# Mutating an antibody Fv against the putative toxin YafO

The target is the putative toxin YafO from Halomonadaceae: MANVHFHPESEYLFDEVDAQHPGLKQALRDDFKAYVESDFDDRPARFGKFDLYTQPPWIRSLEVWHIHICMPPRSGFPSHLEQRRMVCRRDEPDRDAALVYVQGLIEEDEYCLLAMLYPRAHEEARNVRQMLWIGDMARDFRNRY

The starting Fv, with heavy (H:) and light (L:) chains each numbered sequentially: VH: EVQLVESGGGLVQPGKSLKLSCEASGFTFSDYEMHWVRQAPGRGLESVAYISSGGSSIKYADAVKGRFTVSRDNAKNLLFLQMNILKSEDTAMYYCARLKFTIAYWGQGTMVTVSS VL: DIQMTQSPSSLPASLGDRVTINCQASQDIYGMVNWYQQKPGKAPKLLIYYLSFLEDGVPSRFSGSGSGRDSSFTISSLESEDIGSYYCQQSYDFFWTFGPGTKLEIK

Modelled complex:
Amino acid sequence: MANVHFHPESEYLFDEVDAQHPGLKQALRDDFKAYVESDFDDRPARFGKFDLYTQPPWIRSLEVWHIHICMPPRSGFPSHLEQRRMVCRRDEPDRDAALVYVQGLIEEDEYCLLAMLYPRAHEEARNVRQMLWIGDMARDFRNRY
Amino acid sequence: EVQLVESGGGLVQPGKSLKLSCEASGFTFSDYEMHWVRQAPGRGLESVAYISSGGSSIKYADAVKGRFTVSRDNAKNLLFLQMNILKSEDTAMYYCARLKFTIAYWGQGTMVTVSS
Amino acid sequence: DIQMTQSPSSLPASLGDRVTINCQASQDIYGMVNWYQQKPGKAPKLLIYYLSFLEDGVPSRFSGSGSGRDSSFTISSLESEDIGSYYCQQSYDFFWTFGPGTKLEIK
């Protein structure tokens, strides 16, 4: 059983996307929980490529992950693609979205949704101040779990 | 505006106790880890104590273990340092501090002098 | 604990000099190094965070660099207002540790 949390400092980011796309906040959490519980075998249609952040170097040490998200009104990535290719098209940066998360350091069933980077998620991930903020939340969560 | 204000310092005799307070404002105090840092006259900065945002994780410098206790009251935005069995070596300016990602906020400090 | 060493401990310099202070951690800290300036009787003031980023309002003559366990702090052209003590600090661990400090003085 996975326990999926929003981090209190960043939960407002999920509220903002939910205001634009009603129900998305709960859907992201529910889909993430189900994905983890399937041992990442049952991919939700809107979840695409996932990877570790490697920059800045501190965030890599915290094992912060992100998943590319297919934003409404689309319902998912094309199912014929390999998951590693399920990313936002380069000519559609305004649809570029990433779900950022971390697993507990000790408690492997504990997960924290740290941010929704949207739009222009790749550009947002290059903002060092923002990534240090995300890293601080990840460190906080991993210190508790 | 983020502010941290220390109080409770003063002149005390060795072996006595003092309790320092730090009042926080301008941020959600309960979301932040807090630190006590001291500086003896003419000396460098030394971390004294660390307390996590919820208060469940605490660390001390070796020199103060067993004598000092850090605590916090998140409802009142207060950080405390109870200092027992004070020694002349504890004479220092005591700062409370918050560092989060890009910005360190330090109080103005409160002076503790331990002298007979 | 992560130990921080710092050199030199005292640095006499002339106005206009280029000044460099070095700091080393006992382990890799992934660039989680801050630099502070402290004037007598004042709280420390953050100048540089995360190895090389200037805090808002800090003059561009201040800079930071480094890799791995090592970091350096540089003042490109010393001004009279830069006199004081300088400290490196690791913030990688929850329990902060500081370098022993460098006292910067006019010759």

Every structure and every effect on binding here is a computed prediction, not a measurement.

## Isoleucine in place of H:Ser57, tyrosine in place of L:Asp93

What do these mutations do to affinity?

Prediction: They lower it.

H:Ser57 in CDR-H2 grazes the target's Asn143, and L:Asp93 in CDR-L3 grazes its Arg139. Both replacements are bulkier and less polar, which may suit those neighbours poorly, but the mutant has no reliable pose to inspect. The starting design remains the incumbent.

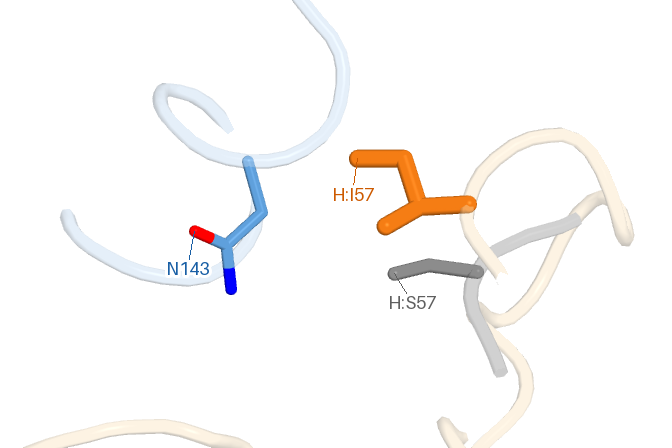
Isoleucine in place of H:Ser57 near Asn143, with the old side chain gray, the new one orange and target residues blue. In every panel, a dashed line is a polar contact in that particular model; a bond that most other predictions lack is treated as absent in the text.

## Histidine in place of L:Tyr30, isoleucine in place of L:Phe53

True or false: this pair costs the binder some binding.

Prediction: True, binding is lost.

L:Tyr30 in CDR-L1 rests against the target's Pro57, Trp58 and Ser61, and L:Phe53 in CDR-L2 against Val128. The mutant cannot be placed with confidence, so the cause is unclear. Neither mutation is kept.

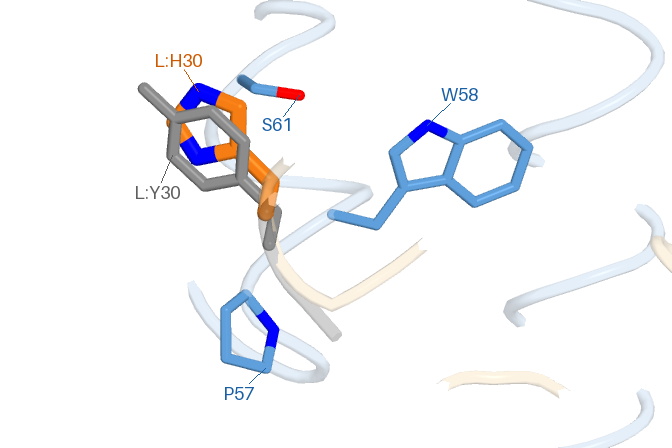
Histidine in place of L:Tyr30, with target Pro57, Trp58 and Ser61.

## Aspartate in place of H:Gly54, tyrosine in place of H:Phe101

How does this pair affect binding strength?

Prediction: It increases.

H:Gly54 has no lasting contact, whereas aspartate gives CDR-H2 a salt bridge to the target's Arg144. In CDR-H3, tyrosine keeps the phenylalanine's contact with Trp133, gives up Leu132 and gains a backbone hydrogen bond to Asp136. Either polar link could help, and this mutant becomes the incumbent.

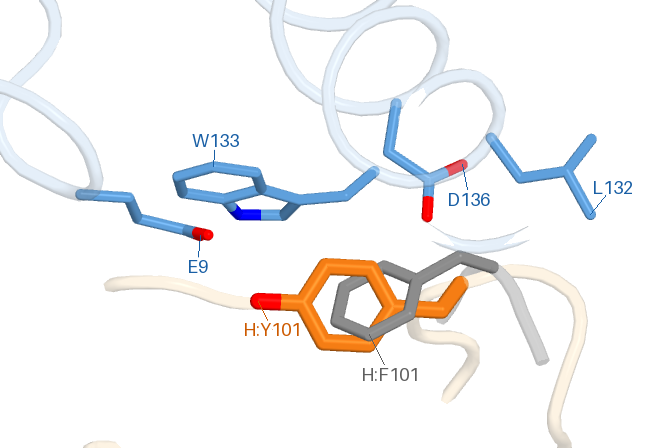
Tyrosine in place of H:Phe101, with target Glu9, Leu132, Trp133 and Asp136.

## Threonine in place of H:Ser52, glutamate in place of H:Asp54

A colleague expects this mutant to bind more poorly than the incumbent. Is that so?

Prediction: Yes, it binds more weakly.

H:Ser52 brushes the target's Asn143, and H:Asp54 pairs with Arg144. Each replacement preserves the chemistry but adds a carbon, so this part of CDR-H2 may be short of room. No dependable pose emerges to check that, and both are dropped.

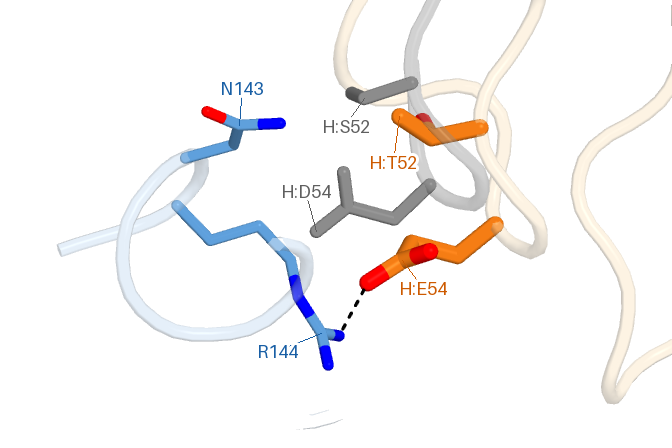
Threonine in place of H:Ser52 and glutamate in place of H:Asp54, with target Asn143 and Arg144.

## Asparagine in place of H:Tyr50, threonine in place of L:Phe94

What happens to affinity with these two?

Prediction: It stays about the same.

Asparagine loses the hydrogen bond from H:Tyr50 to the target's Asn143. In CDR-L3, L:Phe94 lies against Arg139 and Asn143, while threonine only skims Arg139. The H:Glu33 salt bridge to Arg139 and the H:Ser57 hydrogen bond to Asn143 also go. The contacts do not explain why so little changes, and the incumbent stays.

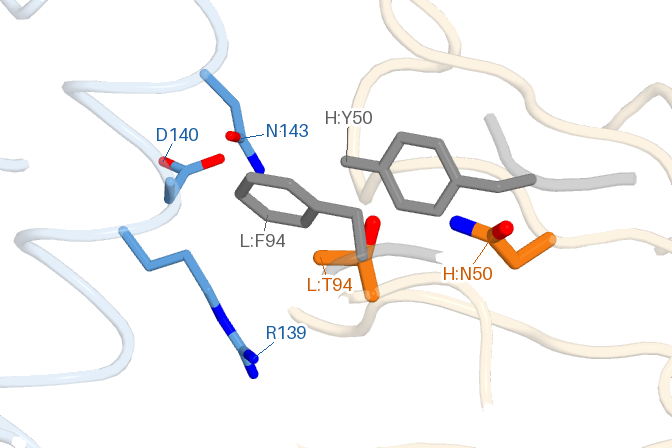
Threonine in place of L:Phe94 and asparagine in place of H:Tyr50, with target Arg139, Asp140 and Asn143.

## Methionine in place of L:Phe53, asparagine in place of L:Phe94

True or false: these mutations weaken binding.

Prediction: False; binding is roughly retained.

Methionine covers the target's Val128 as phenylalanine does. Asparagine makes only glancing contact with Arg139 and Asn143, and H:Ser57 again loses its hydrogen bond. Neither ring appears essential, but the incumbent stands.

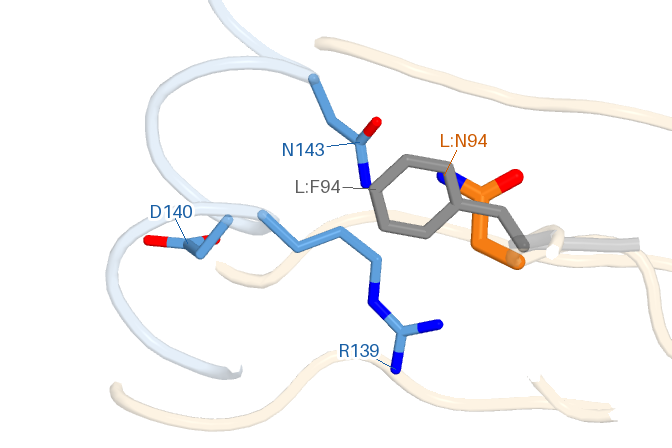
Asparagine in place of L:Phe94, with target Arg139, Asp140 and Asn143.

## Proline in place of H:Ser57, leucine in place of L:Met32

What is the impact on binding strength?

Prediction: It decreases.

Proline removes the hydroxyl of H:Ser57, a hydrogen-bond partner of the target's Asn143, and constrains the backbone. In CDR-L1, branched leucine replaces a flexible methionine lying against Trp58. Either could hurt, and the pose is too uncertain to say which. Both are discarded.

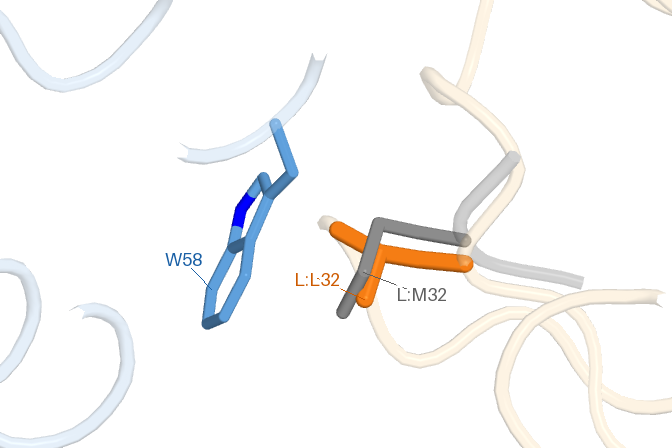
Leucine in place of L:Met32, with target Trp58.

## Tyrosine in place of L:Met32

Is my colleague right that this mutant binds more poorly than the incumbent?

Prediction: Yes, far more poorly.

This mutation comes alone, so the effect belongs to it. The model finds no convincing pose, and a plausible inference is that a rigid ring cannot fit where methionine bends against the target's Trp58. Methionine stays.

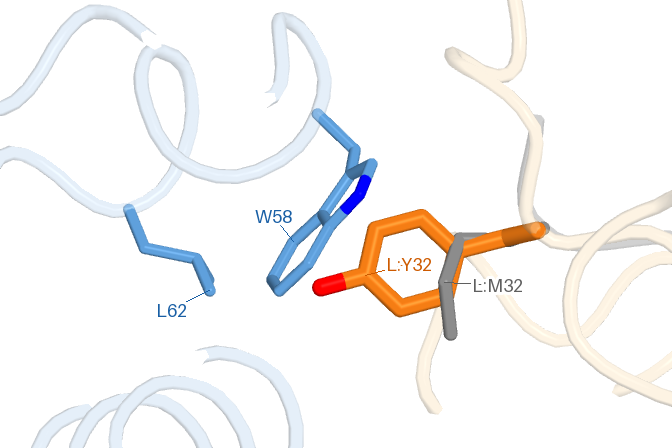
Tyrosine in place of L:Met32, with target Trp58 and Leu62.

## Asparagine in place of H:Asp31, leucine in place of L:Phe53

What does this pair do to affinity?

Prediction: It raises it.

H:Asp31 in CDR-H1 hardly reaches the target's Glu9, a fellow acid. Neutral asparagine hydrogen-bonds to Glu9 and nestles against Pro8, and H:Tyr32 gains a bond to Glu9 too. Leucine makes less contact with Val128, and H:Glu33 ends up near the like-charged Asp140. Relieving repulsion at Glu9 is a likely, though not isolated, explanation. Both mutations join the incumbent.

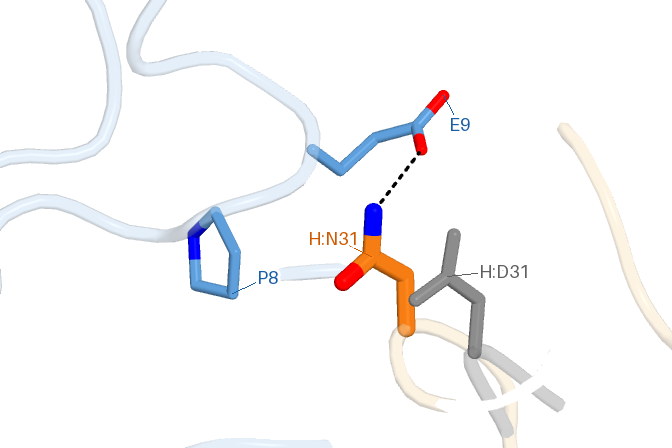
Asparagine in place of H:Asp31, with target Pro8 and Glu9.

## Serine in place of H:Asn31, leucine in place of L:Phe94

True or false: this mutant gives up some binding.

Prediction: False; it binds about as well.

Serine still touches the target's Glu9 but loses the hydrogen bond and the Pro8 contact. Leucine reaches Arg139 as well as Asn143, which L:Phe94 already touches. The changes may offset each other, or neutrality at H:31 may matter more than the bond. The incumbent is unchanged.

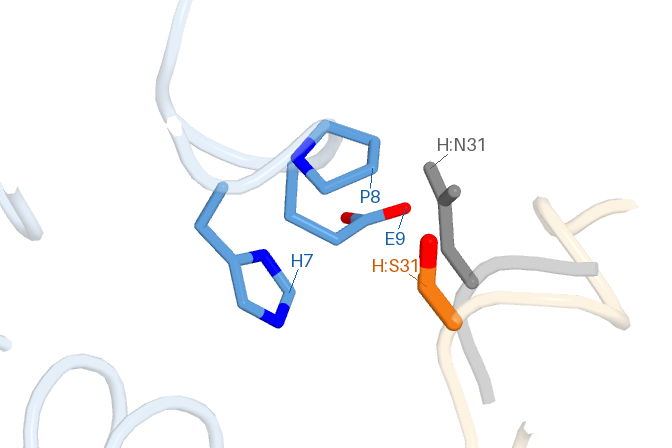
Serine in place of H:Asn31, with target His7, Pro8 and Glu9.

## Aspartate in place of L:Tyr30

How does binding strength respond?

Prediction: It increases.

Aspartate keeps contact with the target's Pro57 and Trp58 but lets go of Ser61. Meanwhile L:Met32 reaches Leu132, and L:Tyr92 gains a backbone hydrogen bond to Trp58. No new salt bridge appears, so the smaller side chain may help by letting its neighbours settle closer. This is the new incumbent.

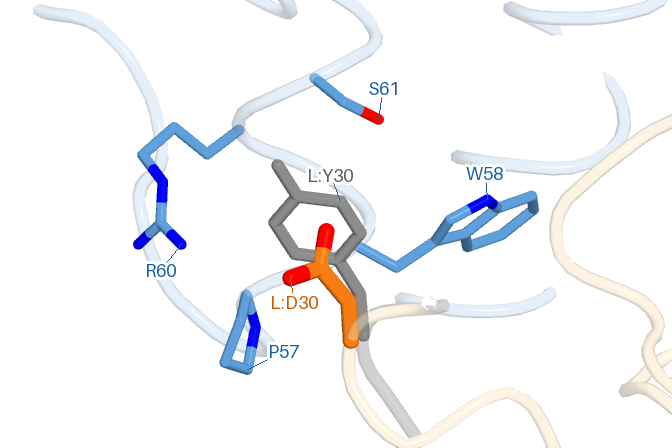
Aspartate in place of L:Tyr30, with target Pro57, Trp58, Arg60 and Ser61.

## Tyrosine in place of L:Met32, now alongside L:Asp30

My colleague thinks this mutant binds more poorly than the incumbent. Do you agree?

Prediction: Yes, and by a wide margin.

L:Met32 now touches both Trp58 and Leu132 of the target, and tyrosine again leaves no trustworthy pose. Shrinking L:30 apparently makes no room for a ring here, so methionine is kept.

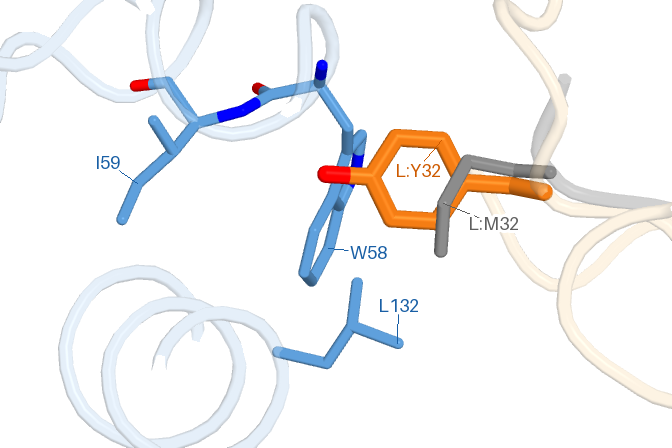
Tyrosine in place of L:Met32, laid onto the earlier design's pose, with target Trp58, Ile59 and Leu132.

## Leucine in place of L:Tyr92

What does this mutation do to affinity?

Prediction: It lowers it sharply.

L:Tyr92 in CDR-L3 leans on the target's Trp58 and makes backbone hydrogen bonds to Trp58 and Arg139. Leucine retains only the Arg139 bond. L:Met32 also loses Leu132, and H:Ser53 its backbone bond to Asp140. New links to Asn143 and Arg129 do not compensate, suggesting that the ring helps seat the binder at Trp58. Tyrosine stays.

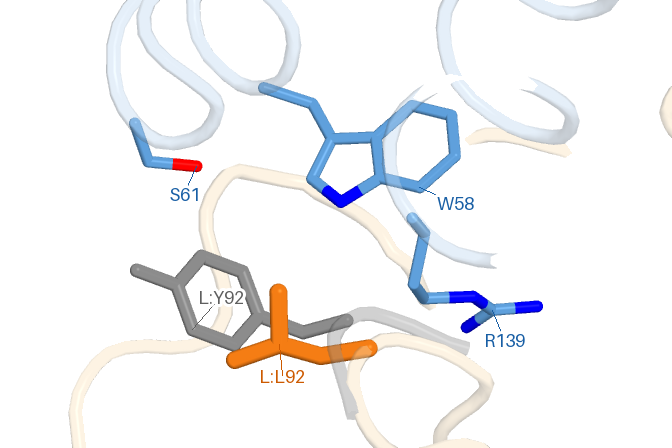
Leucine in place of L:Tyr92, with target Trp58, Ser61 and Arg139.

## Leucine in place of both H:Thr102 and L:Met32

True or false: these mutations cost binding.

Prediction: True, a great deal is lost.

In CDR-H3, H:Thr102 touches the target's Leu132, and leucine extends to Trp58 as well. Leucine at L:32 holds Trp58 but loses Leu132, while H:Ser53 loses its backbone bond to Asp140. The two leucines may crowd one hydrophobic patch, and neither is kept.

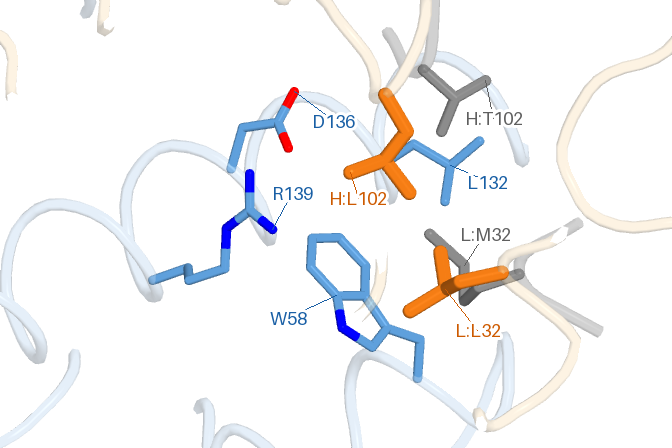
Leucine in place of H:Thr102 and L:Met32, with target Trp58, Leu132, Asp136 and Arg139.

## Asparagine in place of H:Ser57, leucine in place of H:Thr102

What is the effect on binding strength?

Prediction: It falls steeply.

Asparagine, like serine, only grazes the target's Asn143. Leucine again spans Trp58 and Leu132, adding a backbone bond to Asp136. Yet L:Met32 loses Leu132, and the backbone bonds from H:Ser53 to Asp140 and L:Tyr92 to Arg139 disappear. Extra bulk at H:102 may displace its neighbours, though it is never tested alone. The incumbent stays.

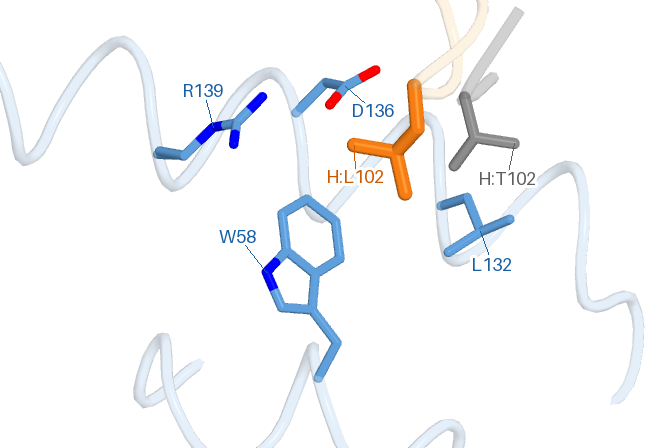
Leucine in place of H:Thr102, with target Trp58, Leu132, Asp136 and Arg139.

## Histidine in place of L:Tyr50, proline in place of L:Leu53

Is this mutant a poorer binder than the incumbent, as my colleague suspects?

Prediction: Yes, much poorer.

L:Tyr50 covers the target's Pro56, Val128 and Leu132, with L:Leu53 also on Val128. Histidine offers less hydrophobic surface and proline may distort CDR-L2, but without a credible pose these remain inferences. Both are dropped.

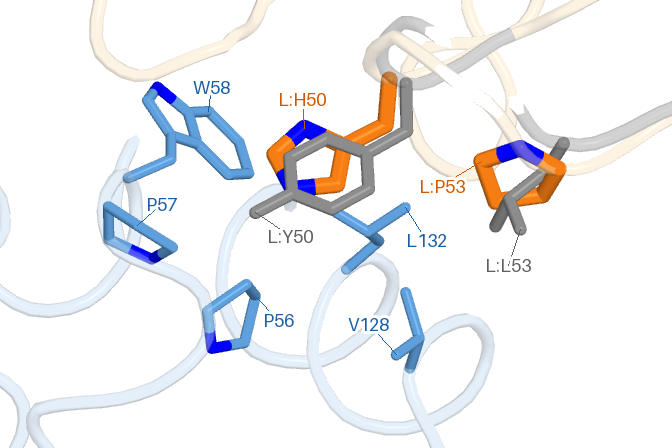
Histidine in place of L:Tyr50 and proline in place of L:Leu53, with target Pro56, Pro57, Trp58, Val128 and Leu132.

## Lysine in place of H:Ile58, threonine in place of H:Lys100

What do these mutations do to affinity?

Prediction: They raise it greatly.

Neither residue at H:58 in CDR-H2 makes lasting contact. H:Lys100 in CDR-H3, initially salt-bridged to the target's Glu9 and Asp136, now only skims them, whereas threonine sits against Asp136. H:Tyr101 trades Arg129 and Trp133 for Gly135 and Asp136, and H:Ser53 gains a hydrogen bond to Arg144. The shorter side chain may let the loop lie closer, although H:Lys58 could contribute indirectly. Both are kept.

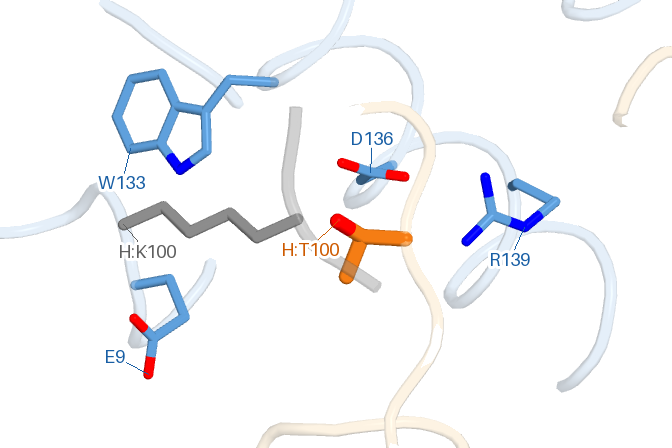
Threonine in place of H:Lys100, with target Glu9, Trp133, Asp136 and Arg139.

## What YafO wants from a binder

That last mutant is the best overall, with a confidently modelled interface and far stronger predicted binding than the start. It carries H:Asn31, H:Asp54, H:Lys58, H:Thr100, H:Tyr101, L:Asp30 and L:Leu53.

The final sequences: VH: EVQLVESGGGLVQPGKSLKLSCEASGFTFSNYEMHWVRQAPGRGLESVAYISSDGSSKKYADAVKGRFTVSRDNAKNLLFLQMNILKSEDTAMYYCARLTYTIAYWGQGTMVTVSS VL: DIQMTQSPSSLPASLGDRVTINCQASQDIDGMVNWYQQKPGKAPKLLIYYLSLLEDGVPSRFSGSGSGRDSSFTISSLESEDIGSYYCQQSYDFFWTFGPGTKLEIK

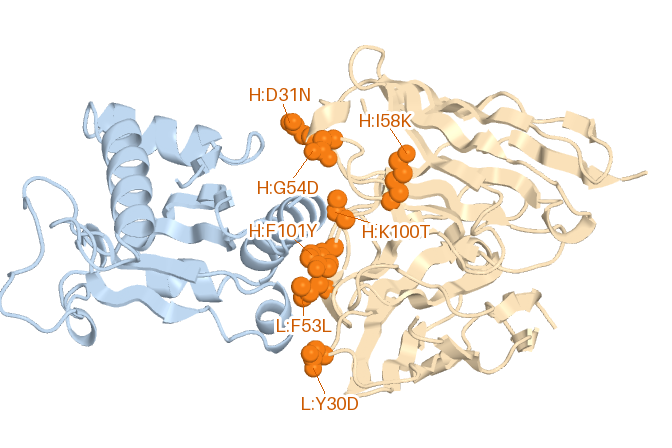
The final complex, with the target pale blue, the binder pale orange and side chains that differ from the start as orange spheres.

The predictions favor a close hydrophobic fit around the target's Trp58, Val128 and Leu132: flexible methionine at L:32, tyrosine at L:50, compact threonine at H:102 and small aspartate at L:30. They also favor tyrosine over leucine at L:92, although it makes no notable contact in the final model.

Along the target's helix from Asp136 to Arg144, they favor H:Thr100 and H:Tyr101 against Asp136, H:Glu33 facing Arg139, H:Asp54 facing Arg144, and small serines at H:52, H:53 and H:57. Opposite Glu9, they favor a neutral polar residue at H:31. Several of these preferences rest on paired mutations.

L:94 looks tolerant, and L:53 accepts phenylalanine, methionine or leucine. The clearest things to avoid are tyrosine at L:32 and leucine at L:92. On paired evidence, the predictions also disfavor leucine at H:102 or L:32, proline at H:57 or L:53, and added bulk at H:52, H:54 or H:57.